# Side-chain swaps in an antibody against ribosomal protein uL23

The target is large ribosomal subunit protein uL23 from Latilactobacillus sakei subsp. sakei.

Target sequence (residues named without a prefix): MEARDVILRPVVTESSMAAMDDKKYTFDVDVRANKTQVRYAIEEIFGVNVKNVNIMNVRGKLKRQGRYAGYTKKRRKAIVTLTADSKEIKIFED

Starting antibody Fv (heavy chain H: and light chain L:, each numbered sequentially): VH: QVQLVQSGAEVKKPGASVKVSCKASGYVFTFYLINWVRQAPGQGLEWMGEIEPYDGNTYYDEKFQGRVTMTRDTSISTAYMELSRLRSDDTAVYYCARSALLRRSSFDYWGQGTTVTVSS VL: DIQMTQSPSFLSASVGDRVTITCRASQSISIYLAWYQQKPEKAPKRLIYKASKLASGVPSRFSGSGSGTEFTLTISSLQPEDFATYYCQQYLEKPKTFGQGTKLEIK

This is the structural model for those sequences.
């Protein structure tokens, strides 16, 4: 699985943006991705040094369409913490 | 090097449709938004809408709702803007522009523009 | 929708002059304002974002200021390559509206 197939997109919320002060960056990742795959993918894509990866499985969102309700696809998120001497990931800046 | 390369100039008759392409290179296409902006001859810039390439979600300016469709093909890092039921006042240069995947971001890189002329 | 109004619409100036262009928003946009430069038959180029931050590769003679509803772009010493049309844009909320432009001409 190639790096861009592992790392799907950046997650941009108030909490994820606040975590960047601590060199923590949040991404949506492939539902099959493990910590090792995420670490290698982030290092390959951004040329950074990863300290650790925390994985979370996120339940799908409730969505209504007419008289029916259903859940969107579940997602996997990764919080990637960089080493102190690593350069920043800049895709989260204007 | 980040680059957005657009398709060539188009001449259309009123009532036709036009589809402009914008090919991205030098960055991960699904990590940024693509915006579409037009500029009529001698006029200012007019924002048309945006697309999030990862999931294809769009937001259109109300002025174009019902006539504009923004799509993308992530396999070739290309965004598209289609404008239907063309009128003479749709004559303009059409630009694609990249912005960060943020609620509030400006446009850091622009395509070269595609001239669309609508005349009878 | 947030309206953006630039003044002046036209400005005639000489090389070396200090030039100021004003942009007014119809409601507060905090600091979410960008400035773009556009030369004839070229795409716009971003100069300033977040009201006052200089974009990469832009000469330091360009500066921006303001917050809320009033914003300025300043060119401290006008160069020949600065004759262009300048646009402000708010990006606090969609639609991300532009000012009508200020054409800066050689005197």
């Amino acid at each position: 699985m190639e790096a861009r197939d592992v790392i799907l997109r950046p997650v941009v919320t108030e909490s994820s943006m606040a975590a960047m002060d601590d060199k923590k960056y949040t991404f949506d990742v492939d539902v099959r991705a493990n910590k090792t795959q995420v670490r290698y993918a982030i290092e390959e894509i951004f040329g950074v040094n990863v300290k650790n990866v925390n994985i979370m499985n996120v339940r799908g969102k409730l969505k209504r369409q007419g008289r029916y309700a259903g859940y969107t696809k579940k997602r996997r998120k990764a919080i990637v913490t960089l080493t102190a001497d690593s350069k920043e990931i800049k895709i989260f800046e204007d | 090097q980040v680059q957005l390369v657009q398709s060539g100039a188009e001449v259309k008759k009123p009532g036709a449709s036009v589809k402009v392409s914008c090919k991205a290179s030098g960055y991960v296409f699904t990590f940024y938004l693509i915006n579409w902006v037009r500029q009529a001859p001698g006029q200012g810039l007019e924002w048309m809408g945006e697309i999030e390439p990862y999931d294809g979600n769009t937001y259109y300016d109300e002025k174009f709702q019902g006539r504009v469709t923004m799509t993308r093909d992530t396999s070739i890092s290309t965004a598209y803007m289609e404008l239907s039921r063309l009128r003479s006042d749709d004559t303009a240069v059409y630009y694609c522009a990249r912005s960060a995947l943020l609620r509030r971001s400006s446009f850091d890189y622009w395509g070269q523009g595609t001239t669309v002329t609508v005349s009878s | 929708d947030i309206q953006m109004t630039q003044s002046p619409s036209f400005l005639s100036a000489s090389v070396g002059d200090r030039v100021t262009i004003t942009c007014r928003a119809s409601q507060s946009i905090s600091i979410y304002l960008a400035w773009y430069q556009q030369k004839p038959e070229k795409a716009p180029k971003r100069l300033i974002y977040k009201a006052s931050k200089l974009a990469s590769g832009v000469p330091s003679r360009f500066s921006g200021s303001g917050s809320g509803t009033e914003f300025t772009l300043t060119i401290s010493s006008l160069q020949p390559e600065d004759f262009a049309t300048y646009y402000c844009q708010q990006y606090l909320e969609k639609p991300k509206t532009f000012g009508q432009g200020t054409k800066l001409e050689i005197k």

Every structure and binding outcome here comes from computation, and none from measurement.

## 1. H:T30I and H:S106Y

H:T30 grazes target L8 and R9, while H:S106 in CDR-H3 hydrogen-bonds to D94. How do larger side chains fare against the parent, meaning the best design so far?

Prediction: Affinity is far lower, and the starting design remains the parent. No reliable complex emerges. Tyrosine may not fit where serine bonds, but either swap could be responsible.

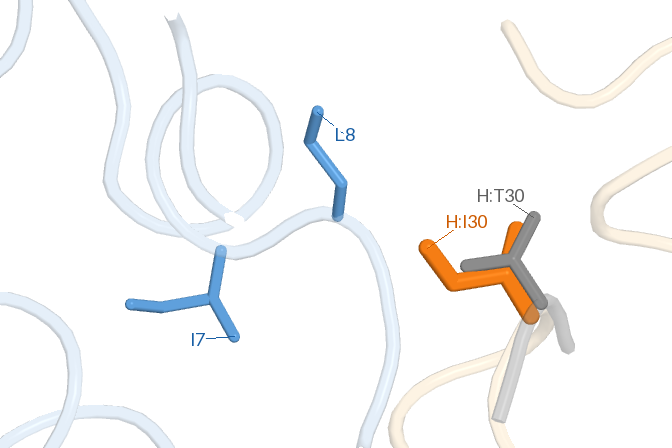
H:T30I near I7 and L8, with the old side chain gray, the new one orange and target residues blue. Here and below, any dashes link polar atoms that lie close in one sampled model; the description keeps to bonds found in a majority of the models.

## 2. H:F31N and H:L102H

H:F31 in CDR-H1 lies against I7, R9, P10, F46 and I91, and H:L102 in CDR-H3 meets V12, M17, F92 and E93. What happens when both become more polar?

Prediction: The mutant scores far below the parent and is dropped. Its placement is uncertain, plausibly because asparagine covers a largely hydrophobic patch poorly.

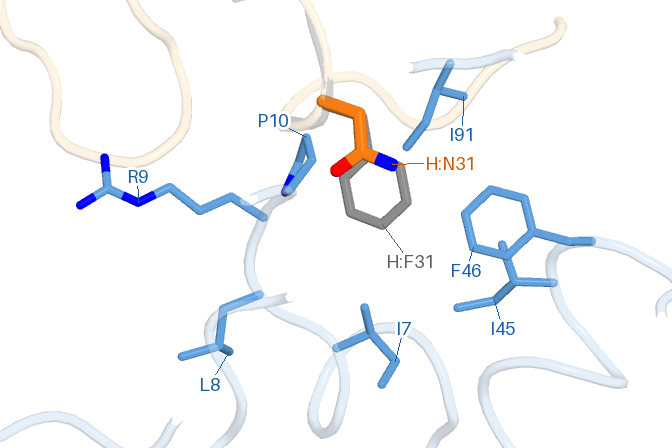
H:F31N overlaid on the parent's pose, near I7, P10, F46 and I91.

## 3. H:T30R and H:F31L

H:T30 sits at the edge of L8 and R9, beside the patch under H:F31. What do a positive charge and a smaller hydrophobic residue do here?

Prediction: Binding is greatly reduced, with no dependable pose. Hydrophobicity alone may not replace the ring, although the arginine could also be at fault.

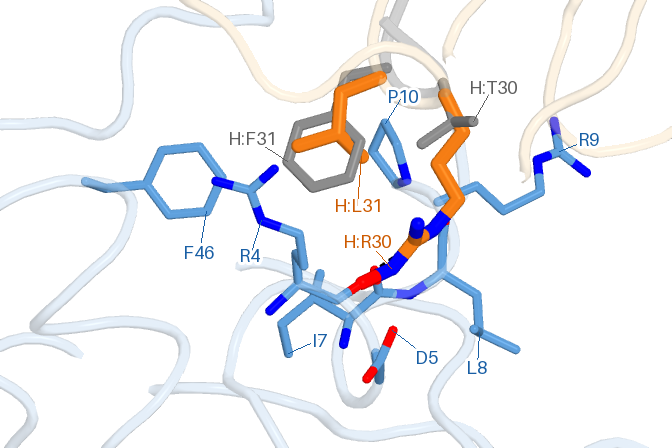
H:F31L and H:T30R with target residues including I7, L8, R9 and F46.

## 4. H:Y54N and H:L102M

H:Y54 in CDR-H2 rests on L8 and R9, and H:L102 on V12, M17, F92 and E93. How do asparagine and methionine compare?

Prediction: Affinity is lower, so the parent stays. H:N54 keeps only R9, and H:M102 only F92. Lost packing, perhaps especially against L8, is a likely cause.

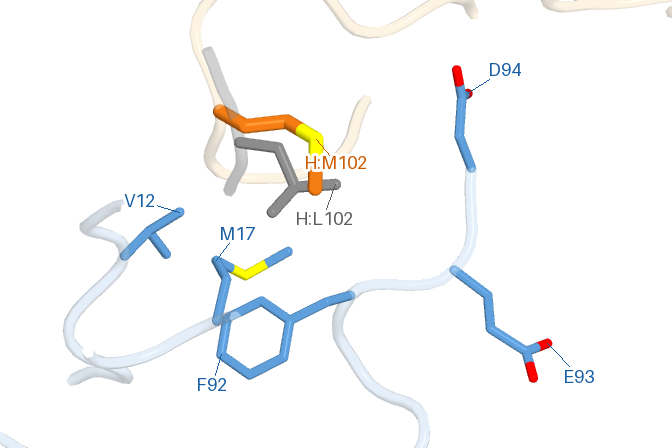
H:L102M with V12, M17, F92, E93 and D94.

## 5. H:D55Y and L:Y49L

H:D55 in CDR-H2 forms a salt bridge with R9, and framework residue L:Y49 leans on D94. What follows from adding one ring and removing another?

Prediction: Binding is improved, and this mutant becomes the parent. H:Y55 lies against R9 and hydrogen-bonds to D28, while L:L49 still touches D94. Tyrosine's reach may more than repay the lost salt bridge, though neither swap is tested alone.

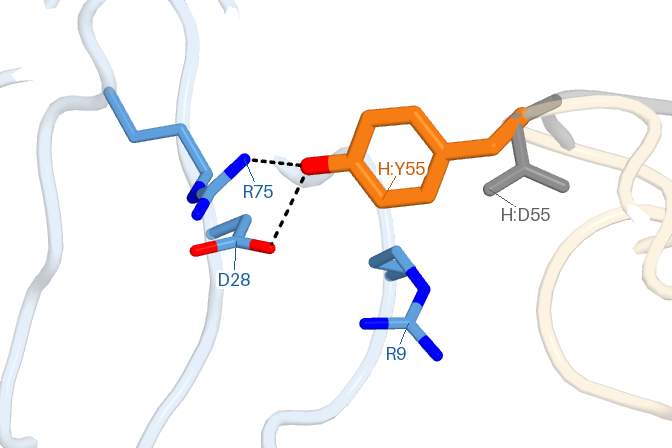
H:D55Y with R9, D28 and R75.

## 6. H:E52Q and H:A100F

H:E52 in CDR-H2 pairs with the charge of R9, and H:A100 in CDR-H3 skims I91, E93 and D94. What if the first turns neutral and the second aromatic?

Prediction: The pair scores far below the parent, and no convincing pose is found. A missing salt bridge, crowding by phenylalanine or both could explain this.

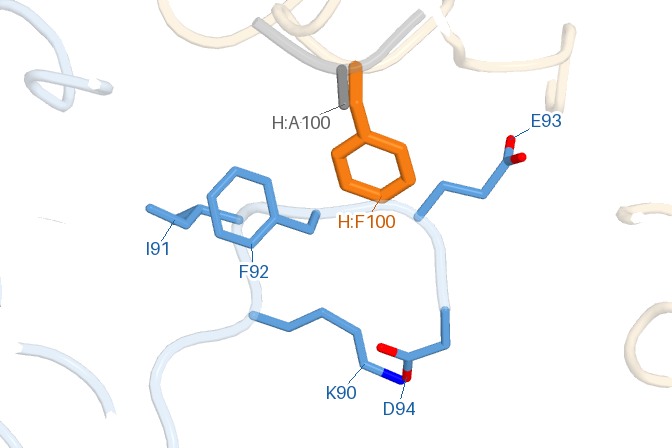
H:A100F beside the target stretch from K90 to D94.

## 7. H:E52R, H:Y54F and H:L101D

H:E52 bridges to R9, H:Y54 covers L8 and R9, and H:L101 in CDR-H3 touches P10. What comes of rearranging the charges and removing a hydroxyl?

Prediction: Affinity is much lower, and the swaps are discarded. H:F54 preserves the ring's contacts and H:D101 forms a salt bridge with R9, but H:R52 finds no lasting partner. Repulsion from R9 is a reasonable suspect, as is an acid beside nonpolar P10.

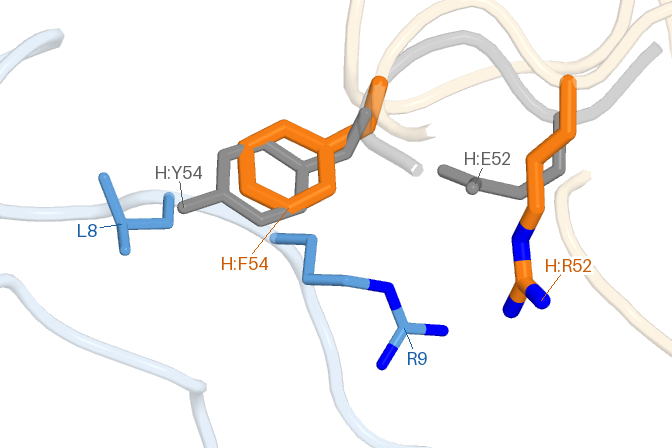
H:Y54F and H:E52R with L8 and R9.

## 8. H:Y32F and L:K50I

H:Y32 in CDR-H1 contacts I91, and L:K50 in CDR-L2 only brushes D94. How much do the hydroxyl and the charge matter?

Prediction: Binding is essentially unchanged, and the parent is retained. H:F32 still meets I91, and L:I50 remains marginal at D94, suggesting that neither polar group contributes much in this pose.

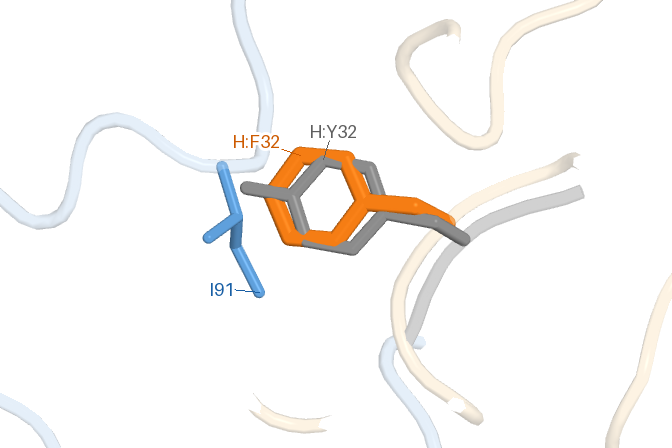
H:Y32F next to I91.

## 9. H:L101A, H:L102G and L:K94H

H:L101 sits on P10, and H:L102 on V12, M17, F92 and D94. L:K94 in CDR-L3 has no consistent target contact. How does the design respond to trimming both leucines and introducing histidine?

Prediction: Affinity is higher, and all three swaps carry forward. H:A101 keeps P10, while H:G102 hardly reaches V12. H:A100 now presses against F92 and E93, and H:S106 gains a backbone hydrogen bond with E93, as L:R46 and L:L49 release D94. A slimmer, more flexible CDR-H3 may let the target's tail settle differently, but the individual contributions are unresolved.

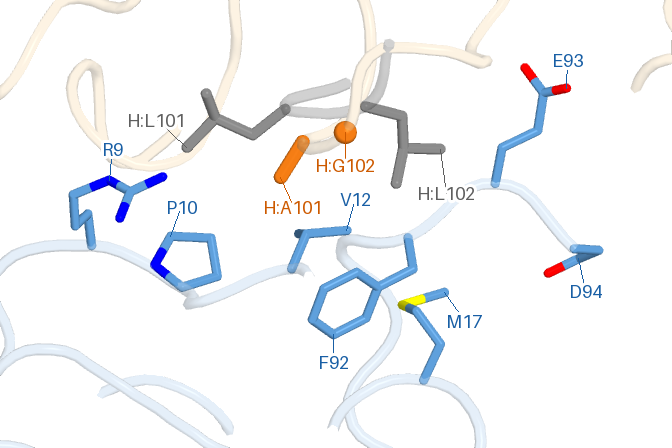
H:L101A and H:L102G with target residues including P10, V12, F92 and E93.

## 10. H:E52Q, H:Y54D and H:A100I

H:E52 pairs with R9, H:Y54 lies over L8 and R9, and H:A100 fits against F92 and E93. What if the acid moves to H:54 and the alanine grows?

Prediction: Binding is sharply reduced, leaving the parent in place. With no trustworthy pose, the cause is uncertain, but the swaps may disturb both the R9 site and the tail.

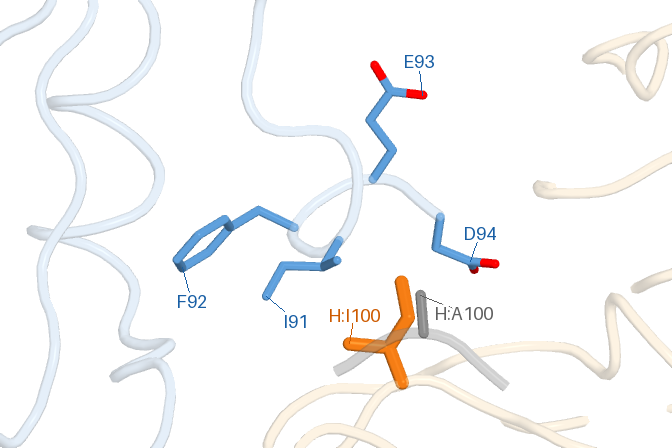
H:A100I with I91, F92, E93 and D94.

## 11. H:Y32F and H:Y54D

H:Y32 touches I91, and H:Y54 touches L8 and R9. How do these swaps behave with H:E52 intact?

Prediction: This mutant scores far below the parent. It docks differently, with H:D54 forming a salt bridge to R9 and H:F32 moving to V12, M17 and F92. Because H:Y32F appears tolerated in an earlier parent, losing the H:54 ring is the likelier cause.

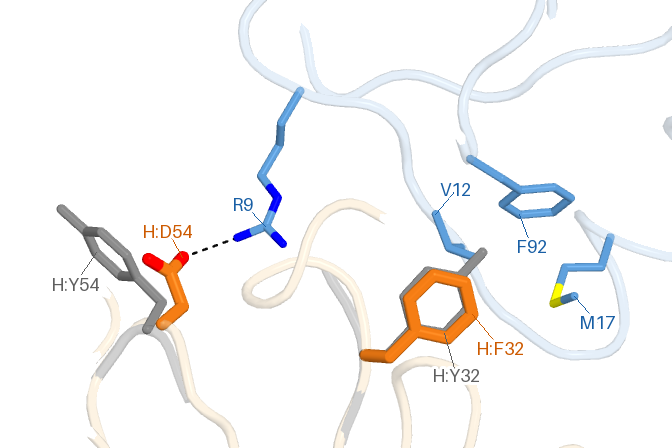
H:Y32F and H:Y54D with R9, V12, M17 and F92, the parent overlaid on the mutant's pose.

## 12. H:S106R and L:K50N

H:S106 hydrogen-bonds to E93, while L:K50 now lies against D94 and bonds to its backbone. What does moving a positive charge to the heavy chain do at this acidic tail?

Prediction: Affinity is far lower, so neither swap is kept. H:R106 and L:R46 form salt bridges with D94, but L:N50 disengages, and E93 loses H:A100, L:R46 and L:L49. The arrangement around E93 seems worth more than the new charge pairs.

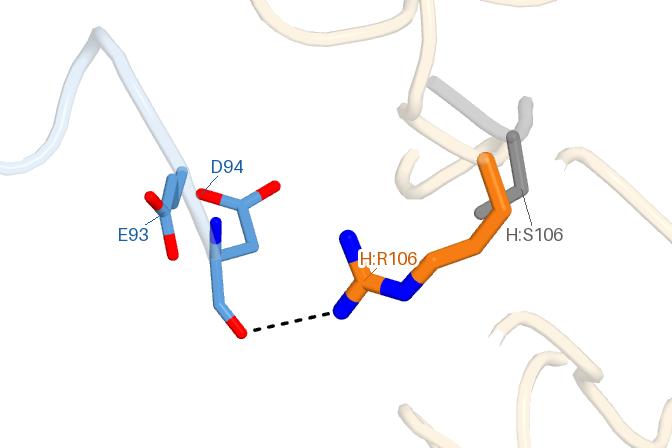
H:S106R with E93 and D94.

## 13. H:F31E, H:Y54D and H:S105T

H:F31 covers I7 through P10, plus I45 and F46. H:Y54 meets L8 and R9, and H:S105 in CDR-H3 grazes E93. How do two acids near R9 and an added methyl fare?

Prediction: Binding is greatly reduced, and the mutant cannot be placed reliably. Attraction to R9 probably cannot offset losing both rings from nonpolar surface. The effect of H:S105T is unknown.

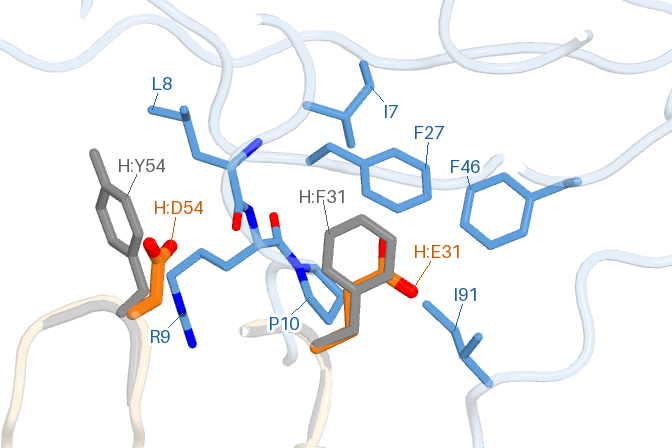
H:F31E and H:Y54D overlaid on the parent's pose, near I7, L8, R9, P10 and F46.

## 14. H:Y55T, H:A100V and H:A101E

H:Y55 contacts R9 and R75 and hydrogen-bonds to D28. H:A100 meets F92 and E93, and H:A101 meets P10. What results from two branched residues and an acid?

Prediction: The combination scores far below the parent and is set aside. H:E101 gains packing and a salt bridge with R9, but H:T55 scarcely reaches that arginine. H:V100 shifts to I91, and L:Y91 loses its packing on E93. Losing the tyrosine and disturbing the tail may outweigh the new bridge.

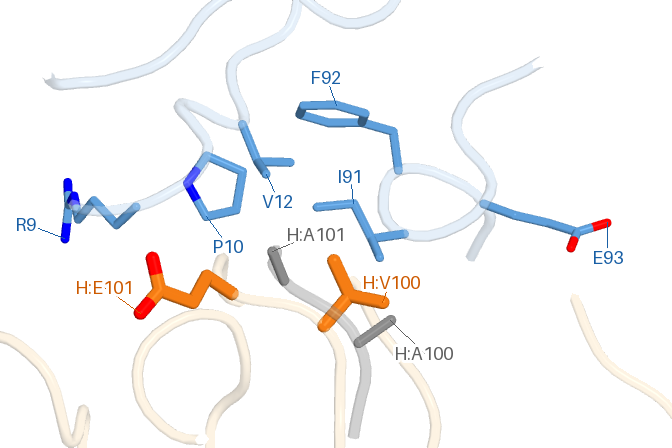
H:A101E and H:A100V with target residues including R9, P10, I91 and E93.

## 15. H:N57D and H:F107M

Neither H:N57 in CDR-H2 nor H:F107 in CDR-H3 touches the target consistently. What do an acid and a flexible methionine change?

Prediction: Affinity is higher, and both swaps are adopted. Neither new residue makes a steady target contact, although L:K50 gains a hydrogen bond to the E93 backbone. Direct contacts do not explain the gain, which may be indirect.

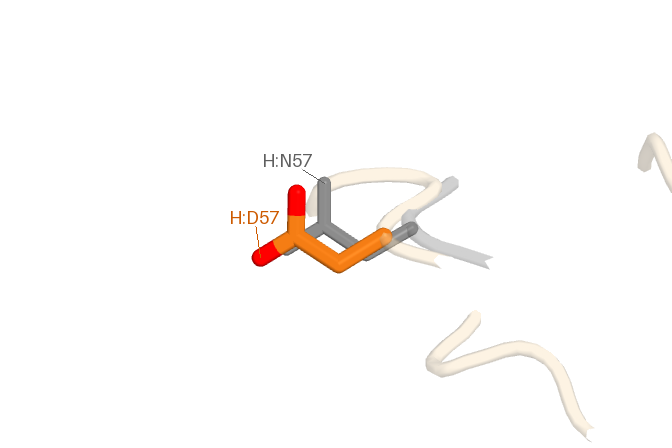
H:N57D, with no target residue close enough to draw.

## What the predictions favor

The best design is mutant 15, with predicted affinity far higher than that of the starting antibody. It carries H:D55Y, H:N57D, H:L101A, H:L102G, H:F107M, L:Y49L and L:K94H.

Final sequence: VH: QVQLVQSGAEVKKPGASVKVSCKASGYVFTFYLINWVRQAPGQGLEWMGEIEPYYGDTYYDEKFQGRVTMTRDTSISTAYMELSRLRSDDTAVYYCARSAAGRRSSMDYWGQGTTVTVSS VL: DIQMTQSPSFLSASVGDRVTITCRASQSISIYLAWYQQKPEKAPKRLILKASKLASGVPSRFSGSGSGTEFTLTISSLQPEDFATYYCQQYLEHPKTFGQGTKLEIK

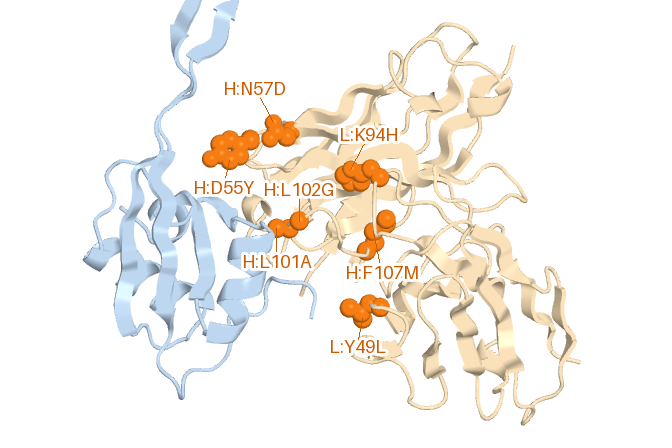
The final complex, with the target pale blue, the binder pale orange and side chains that differ from the start as orange spheres.

Around target R9, the predictions favor aromatic rings and a well-placed acid. H:F31 covers I7 through P10, F46 and I91, with H:Y32 also meeting I91. H:Y54 lies on L8 and R9, H:Y55 reaches R9, D28 and R75, and H:E52 supplies the salt bridge to R9.

At the acidic tail, they favor a compact CDR-H3, with alanines at H:100 and H:101, glycine at H:102 and serine at H:106, supported by hydrogen-bond donors and positive charges. In the confidently modelled final complex, H:S106, L:R46, L:K50 and L:Y91 hold E93, while L:K53 pairs with D94.

Since every swap comes in a combination, advice on single positions is an inference. The predictions argue against removing the rings at H:31, H:54 or H:55, neutralizing or reversing H:E52, enlarging H:A100 or H:S106, and putting an acid at H:101. Above all, they discourage trading close packing for an extra salt bridge.